Student: The target is the enamine deaminase RidA from Alphaproteobacteria: MIRHHLKSADAQGLSAVRSSSIAVVNGTAHMTVIPPLPIRHDQTAAEQAAAIFQEIERRLESVGSSKSRIAHITIWLSHLMYFQEVTEVWNEWVDPANPPVRACAQVNLANKNLKVEMIVVADAS

The starting design is a 67-residue minibinder: SELEGLSPRQRRVARAIRRKARENGVTLTREQFRELLRASAAGRMKMLTFPNGVSILVTRNKVWVFR

Backbone model:
Amino acid sequence: MIRHHLKSADAQGLSAVRSSSIAVVNGTAHMTVIPPLPIRHDQTAAEQAAAIFQEIERRLESVGSSKSRIAHITIWLSHLMYFQEVTEVWNEWVDPANPPVRACAQVNLANKNLKVEMIVVADAS
Amino acid sequence: SELEGLSPRQRRVARAIRRKARENGVTLTREQFRELLRASAAGRMKMLTFPNGVSILVTRNKVWVFR
Repeated sequence: MIRHHLKSADAQGLSAVRSSSIAVVNGTAHMTVIPPLPIRHDQTAAEQAAAIFQEIERRLESVGSSKSRIAHITIWLSHLMYFQEVTEVWNEWVDPANPPVRACAQVNLANKNLKVEMIVVADAS
Repeated sequence: SELEGLSPRQRRVARAIRRKARENGVTLTREQFRELLRASAAGRMKMLTFPNGVSILVTRNKVWVFR
């Protein structure tokens, strides 16, 4: 069984990429998260990561989940120079009793101001 | 006072919030200060953005400022 939660009109933007804010498949939640638009060139990777973590928690809450129930986070960085500052925010954010598995890599991202994007899988049963 | 009953960690965070706001031209309302401190005490991440473009982020143990 799968449920799709649609993005709000404010989140879709002018290019209108059709995607879900979160999908729940057999009690497992799936999402990808970028910082809220507009993404400014002067935002640091730490600031972008913090905004993403807040959005992850908001979306998880909407499906009855929480950051303690996250199984996996994949972190895409536009440059490896951002690794340490994003990791500092991560270490302060994660539930220390229930840290997710983590992968972190450099990836060419779809927006030139975008420094961080995250892919999240969580238990939502 | 707002610091009464706080653990040493929470008092350190409370002082850091006030200091970093002052150093960066941010006037915190009492409710904004309480919101940040309450989130930190609960181990939640909370970020507030102010009209001068400064953001203050709190976690359980740390306070960040972004300009």

How does it sit?

Tutor: Its strands and loops lie against target helices. Binder M45 nestles among target A50, F53, V89 and W93, while M47, L57 and F66 cover a neighbouring alanine-rich surface. Binder T59, N61, K62 and W64 gather around target E88, V89 and E92. All structures and effects on binding here are computed predictions, not measurements.

Student: Could M45Q with F66R give the binder a tighter hold?

Tutor: No, a far looser hold is predicted, with no reliable pose. M45 fills a hydrophobic patch and F66 rests on target A46 and E47, so polar replacements probably sacrifice packing at both sites. The starting design remains our template, the best so far.

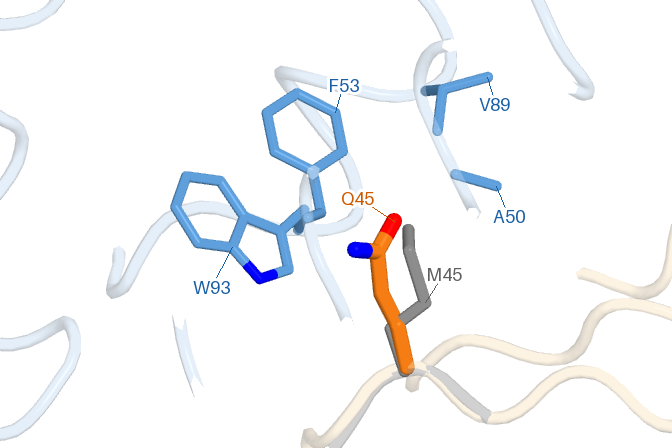
M45Q laid onto the earlier pose, with the old side chain gray, the new one orange, and target A50, F53, V89 and W93 blue. These views use one predicted model apiece and draw its polar contacts as dashes; the discussion ignores those that don't recur across predictions.

Student: Would the M45D, M47E variant be expected to bind less well than the template?

Tutor: Yes, much weaker binding is predicted, and its placement is uncertain. The methionines cover nonpolar target residues, including A50 and A51, where burying carboxylates would likely cost hydration with little in return.

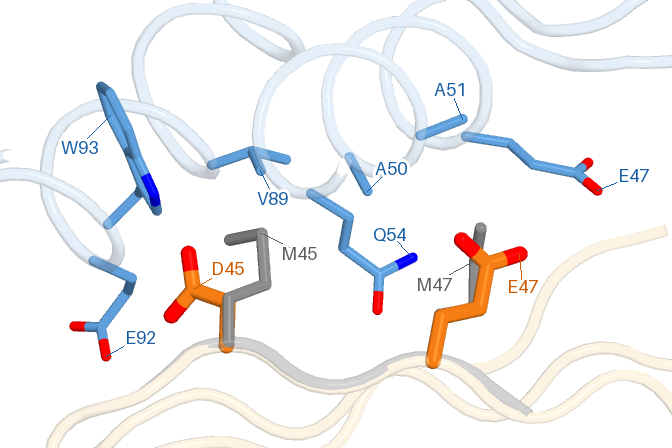
M45D and M47E laid onto the earlier pose, near target A50, A51, Q54 and W93.

Student: Is the M45V, F66D variant predicted to be the better binder?

Tutor: No, it is predicted far worse, without a convincing pose. Valine has less reach toward target F53 and W93, and aspartate would replace a packed ring with negative charge beside target E47. Either could hurt.

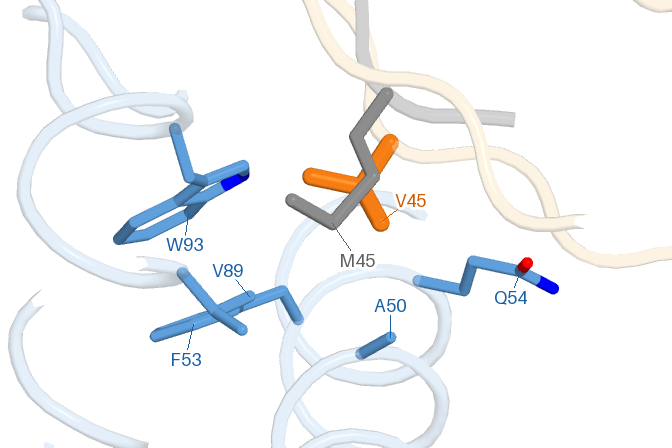
M45V beside target A50, F53, V89 and W93.

Student: What would you expect from M45I with M47L?

Tutor: Expect stronger binding, probably. I45 keeps target A50, F53 and W93, trades V89 for Q54, and adds a backbone hydrogen bond to target E57. L47 lets go of A50 but retains A51 and its backbone bond to Q54. Binder R44 also gains a salt bridge with target E61. Together the swaps may seat the loop better, and both enter the template.

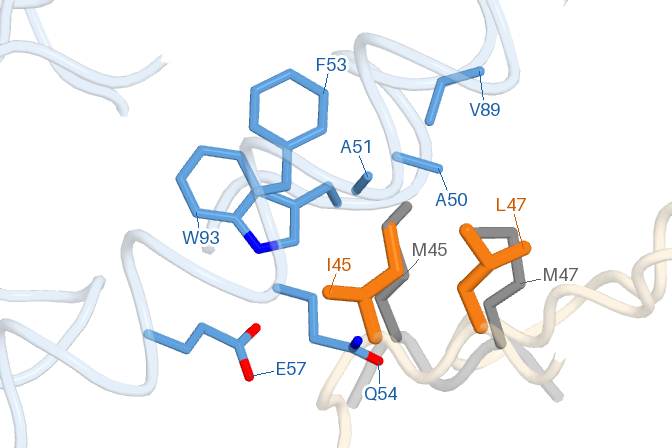
M45I and M47L among target A50, A51, F53, Q54, E57 and W93.

Student: Would the R44I, L47Y variant be a stronger or a weaker candidate?

Tutor: Much weaker, the prediction suggests, with no dependable pose. Isoleucine cannot make R44's salt bridge to target E61, and tyrosine may be too bulky where leucine meets target A51.

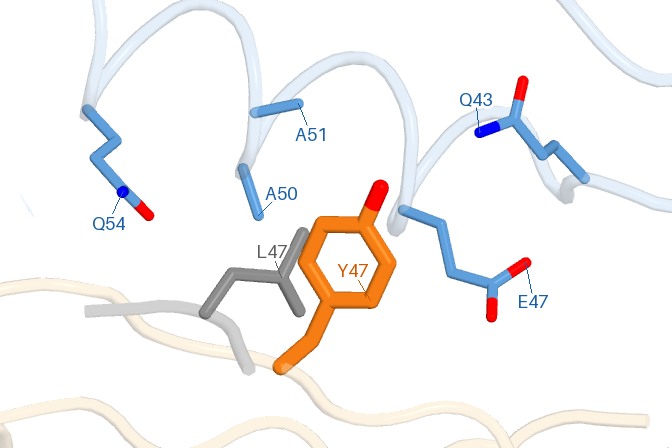
L47Y near target E47, A50, A51 and Q54.

Student: Could L47F with N61E tighten the hold?

Tutor: No, the modelled hold is far looser, and no clear pose emerges. Binder N61 only grazes target E92, but a glutamate there could repel it. Another ring replacing L47 also suggests crowding against target A51, though neither swap is isolated.

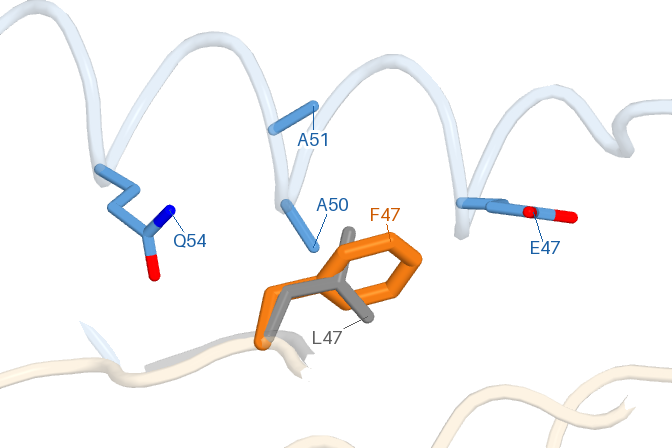
L47F beside target E47, A50, A51 and Q54.

Student: Would weaker binding be expected from I45T with L47I?

Tutor: Yes, far weaker binding is predicted, with the binder's position unresolved. Threonine brings a hydroxyl to the greasy patch around target F53 and W93. Isoleucine branches closer to the backbone than leucine, which might disturb the hydrogen bond to target Q54.

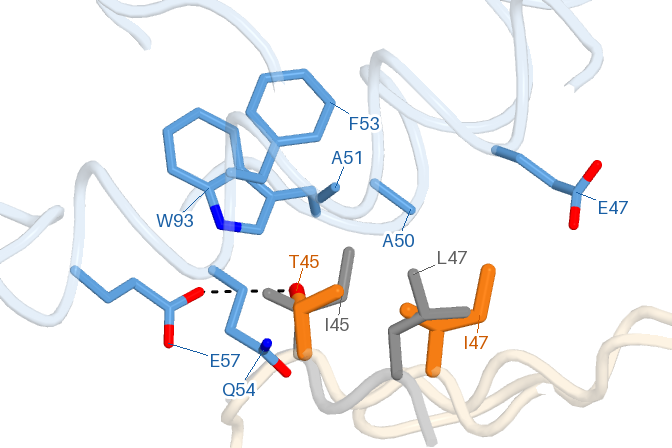
I45T and L47I near target A51, F53, Q54 and W93.

Student: Is the K46D, F66I variant predicted to bind better?

Tutor: No, it is predicted much worse and cannot be placed reliably. Binder K46 only brushes target Q54, whereas F66 lies on target A46 and E47. Losing the flat ring may matter, as may adding negative charge near an acidic helix.

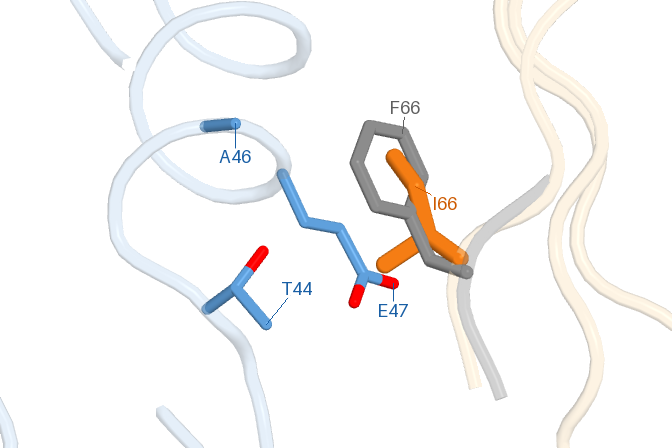
F66I laid onto the earlier pose, beside target T44, A46 and E47.

Student: What would you expect if I45M and F66A were applied?

Tutor: Much weaker binding is expected, with no settled pose. Methionine already fits position 45 in the starting design, so suspicion falls on alanine, which is probably too small to cover target A46 and E47 as F66 does.

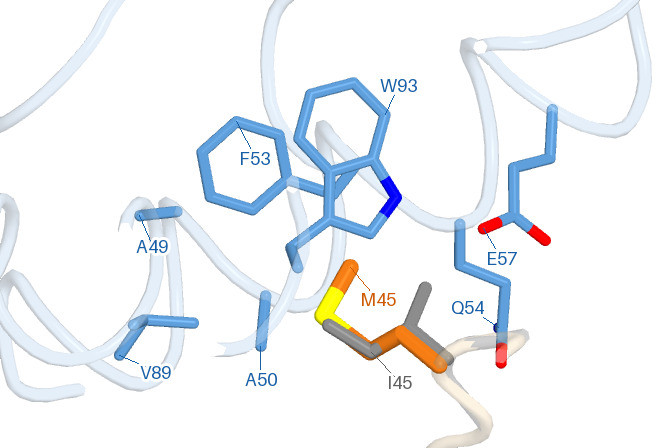
I45M laid onto the earlier pose, among target A50, F53, Q54 and W93.

Student: Would V13I with G43H make a stronger or a weaker candidate?

Tutor: Stronger, it seems from the prediction, and both swaps join the template. Binder position 13, in the first helix, has no lasting target contact either way, and H43 keeps glycine's backbone hydrogen bond to target K67. These contacts don't explain the gain.

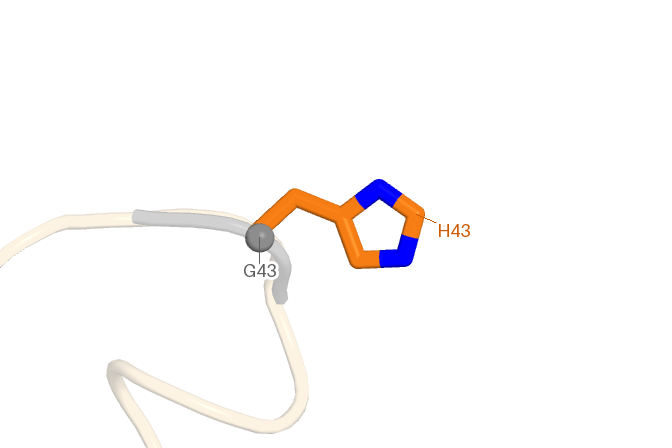
G43H, with no target residue close enough to be drawn.

Student: Could I45M with I56L give a tighter hold?

Tutor: No, a looser hold is predicted. M45 meets the same target residues as isoleucine and keeps the backbone bond to target E57, while binder position 56 makes no steady contact before or after. The contacts leave this loss unexplained.

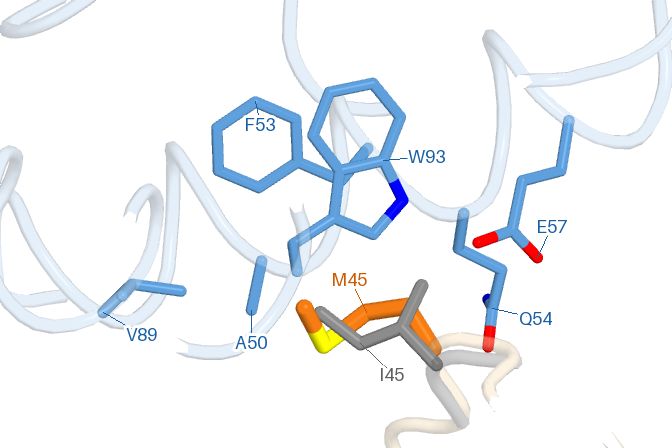
I45M beside target A50, F53, Q54, E57 and W93.

Student: Would the I45M, T49P variant be expected to bind less well?

Tutor: Yes, weaker binding is predicted. M45 stays in its patch, exchanging target Q54 for V89, and P49 loses threonine's faint touch on target E47. Proline lacks a backbone NH and may unsettle the binder's first strand, though its share of the loss is unknown.

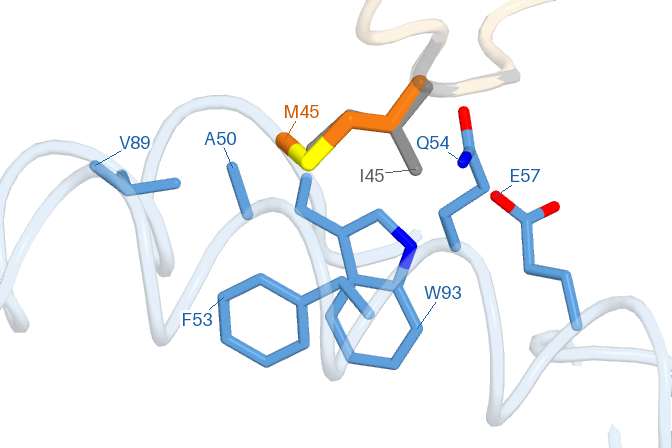
I45M among target A50, F53, Q54, V89 and W93.

Student: Is the I45Y, W64R variant predicted to be the better binder?

Tutor: No, it is predicted far worse, lacking a trustworthy pose. Tyrosine may overfill the space by target F53 and W93. Arginine could in principle pair with target E92, but it removes the broad ring that rests there in the template.

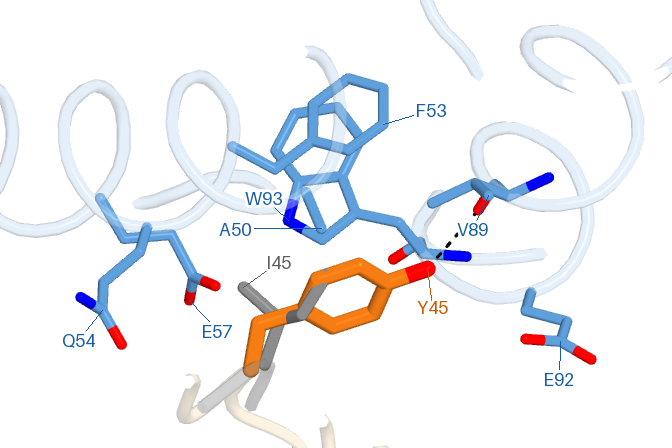
I45Y near target F53, V89, E92 and W93.

Student: What would you expect from I45V with N61D?

Tutor: Much weaker binding is the predicted result. The shorter V45 loses target A50 while keeping F53, Q54 and W93. In this template N61 makes a backbone hydrogen bond to target E92, but D61 hardly reaches that residue, perhaps because like charges repel.

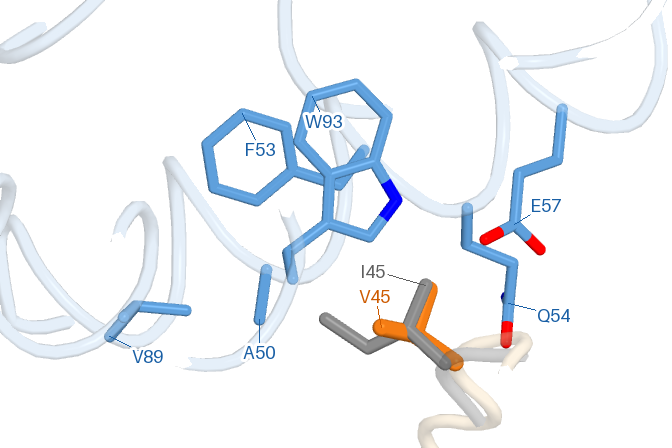
I45V beside target A50, F53, Q54 and W93.

Student: Would the T59N, K62H variant be a stronger or a weaker candidate?

Tutor: Far weaker, as modelled, and the pose shifts. T59 packs against and hydrogen-bonds to target E92, whereas N59 meets target Q54 and the backbone of A50. H62 stays on E92, adding a bond to its backbone, and binder L47 picks up target E47. But binder H43 loses target K67, and R44 loses its current packing and salt bridge with target E57. The new contacts apparently fail to compensate.

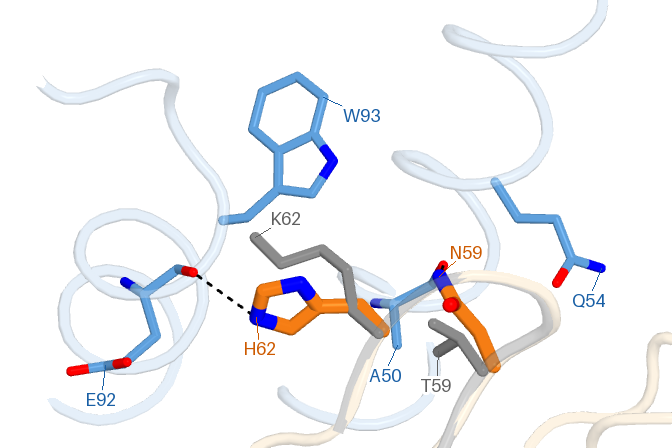
T59N and K62H, with the old binder laid onto the new pose, near target A50, Q54, E92 and W93.

Student: Could I45V with L47V tighten the hold?

Tutor: No, the computed hold is far looser. V45 keeps only target A50 and W93, losing F53, Q54 and the backbone bond to E57. V47 retains its backbone bond to Q54 but leaves A51. Being hydrophobic seems insufficient without enough reach.

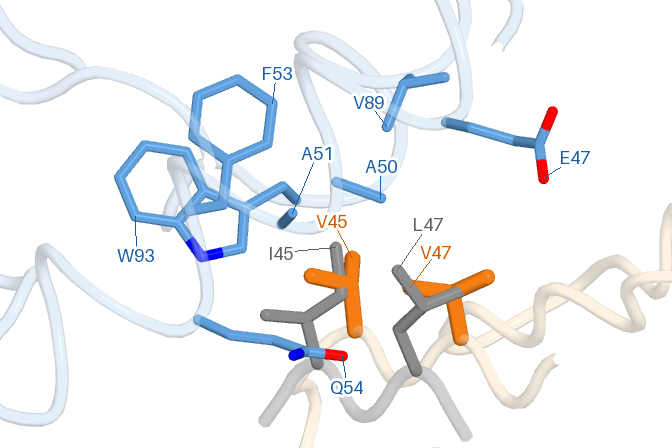
I45V and L47V near target A50, A51, F53, Q54 and W93.

Student: Would the I45M, L57G variant be expected to bind less well than the template?

Tutor: No, better binding is predicted, and this becomes the template. M45 keeps target A50, F53, Q54 and the bond to E57, but drops W93. G57 gives up leucine's contact with A50. Meanwhile binder T59 gains target W93, and F66 gains A50. Removing the leucine may let the sheet settle closer. Since the other I45M variants rank worse, glycine or the pairing probably matters.

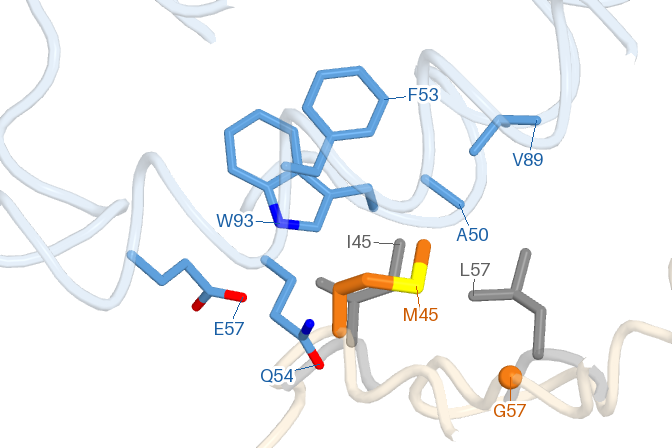
I45M and L57G among target A50, F53, Q54, E57 and W93.

Student: Is the M45R, F66W variant predicted to bind better?

Tutor: No, it is predicted far worse, with no credible pose. Arginine would put charge where methionine meets target A50 and F53, and tryptophan may be too large for phenylalanine's place on target A46, E47 and A50.

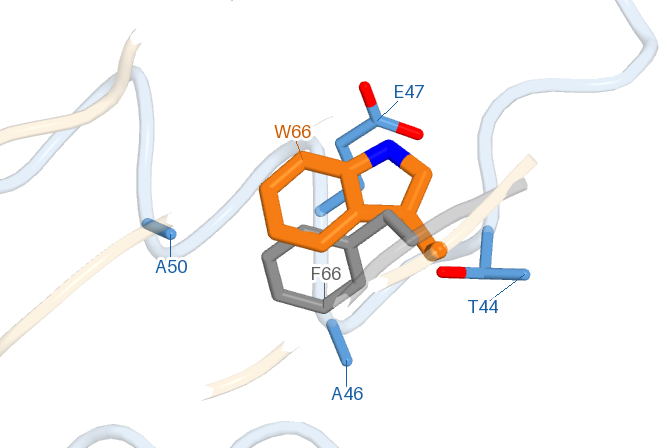
F66W laid onto the earlier pose, beside target T44, A46, E47 and A50.

Student: Which design comes out best overall?

Tutor: The one carrying V13I, G43H, M47L and L57G, with position 45 back at methionine. It has a confidently modelled interface and is predicted to bind far better than the start: SELEGLSPRQRRIARAIRRKARENGVTLTREQFRELLRASAAHRMKLLTFPNGVSIGVTRNKVWVFR

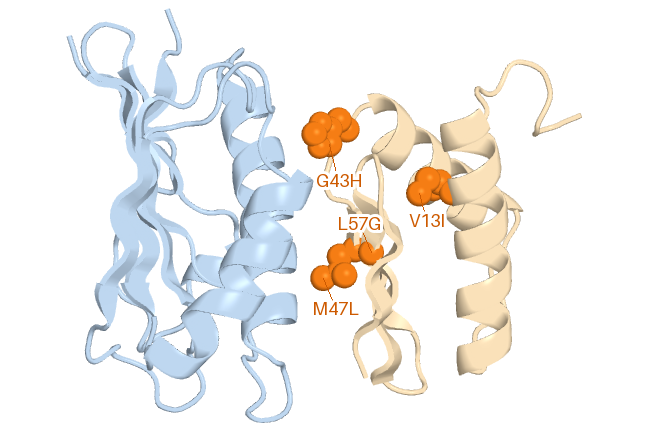
The final complex, with the target pale blue, the binder pale orange, and side chains that differ from the start as orange spheres.

Student: So what does this target want from a binder?

Tutor: The predictions favor a closely fitted hydrophobic centre. That means methionine or isoleucine at binder 45, depending on its neighbours, against target A50, F53 and Q54; leucine at 47 against A51; and phenylalanine at 66 over A46, E47 and A50. Glycine suits binder 57, at least alongside M45.

Around that centre, they favor backbone hydrogen bonds from binder 43, 45 and 47 to target K67, E57 and Q54, and arginine at 44 to pair with target E57 and E61. Binder T59, K62 and W64 cover target E92. In the final model, binder H43 also bonds to the backbone of target E92 and W93, and binder S55 to target E47.

Every swap comes paired, so individual preferences are inferences. Still, the predictions argue against polar residues, valine or tyrosine at binder 45, against rings, charge or branching next to the backbone at 47, against replacing F66, and against new negative charges facing this glutamate-rich surface.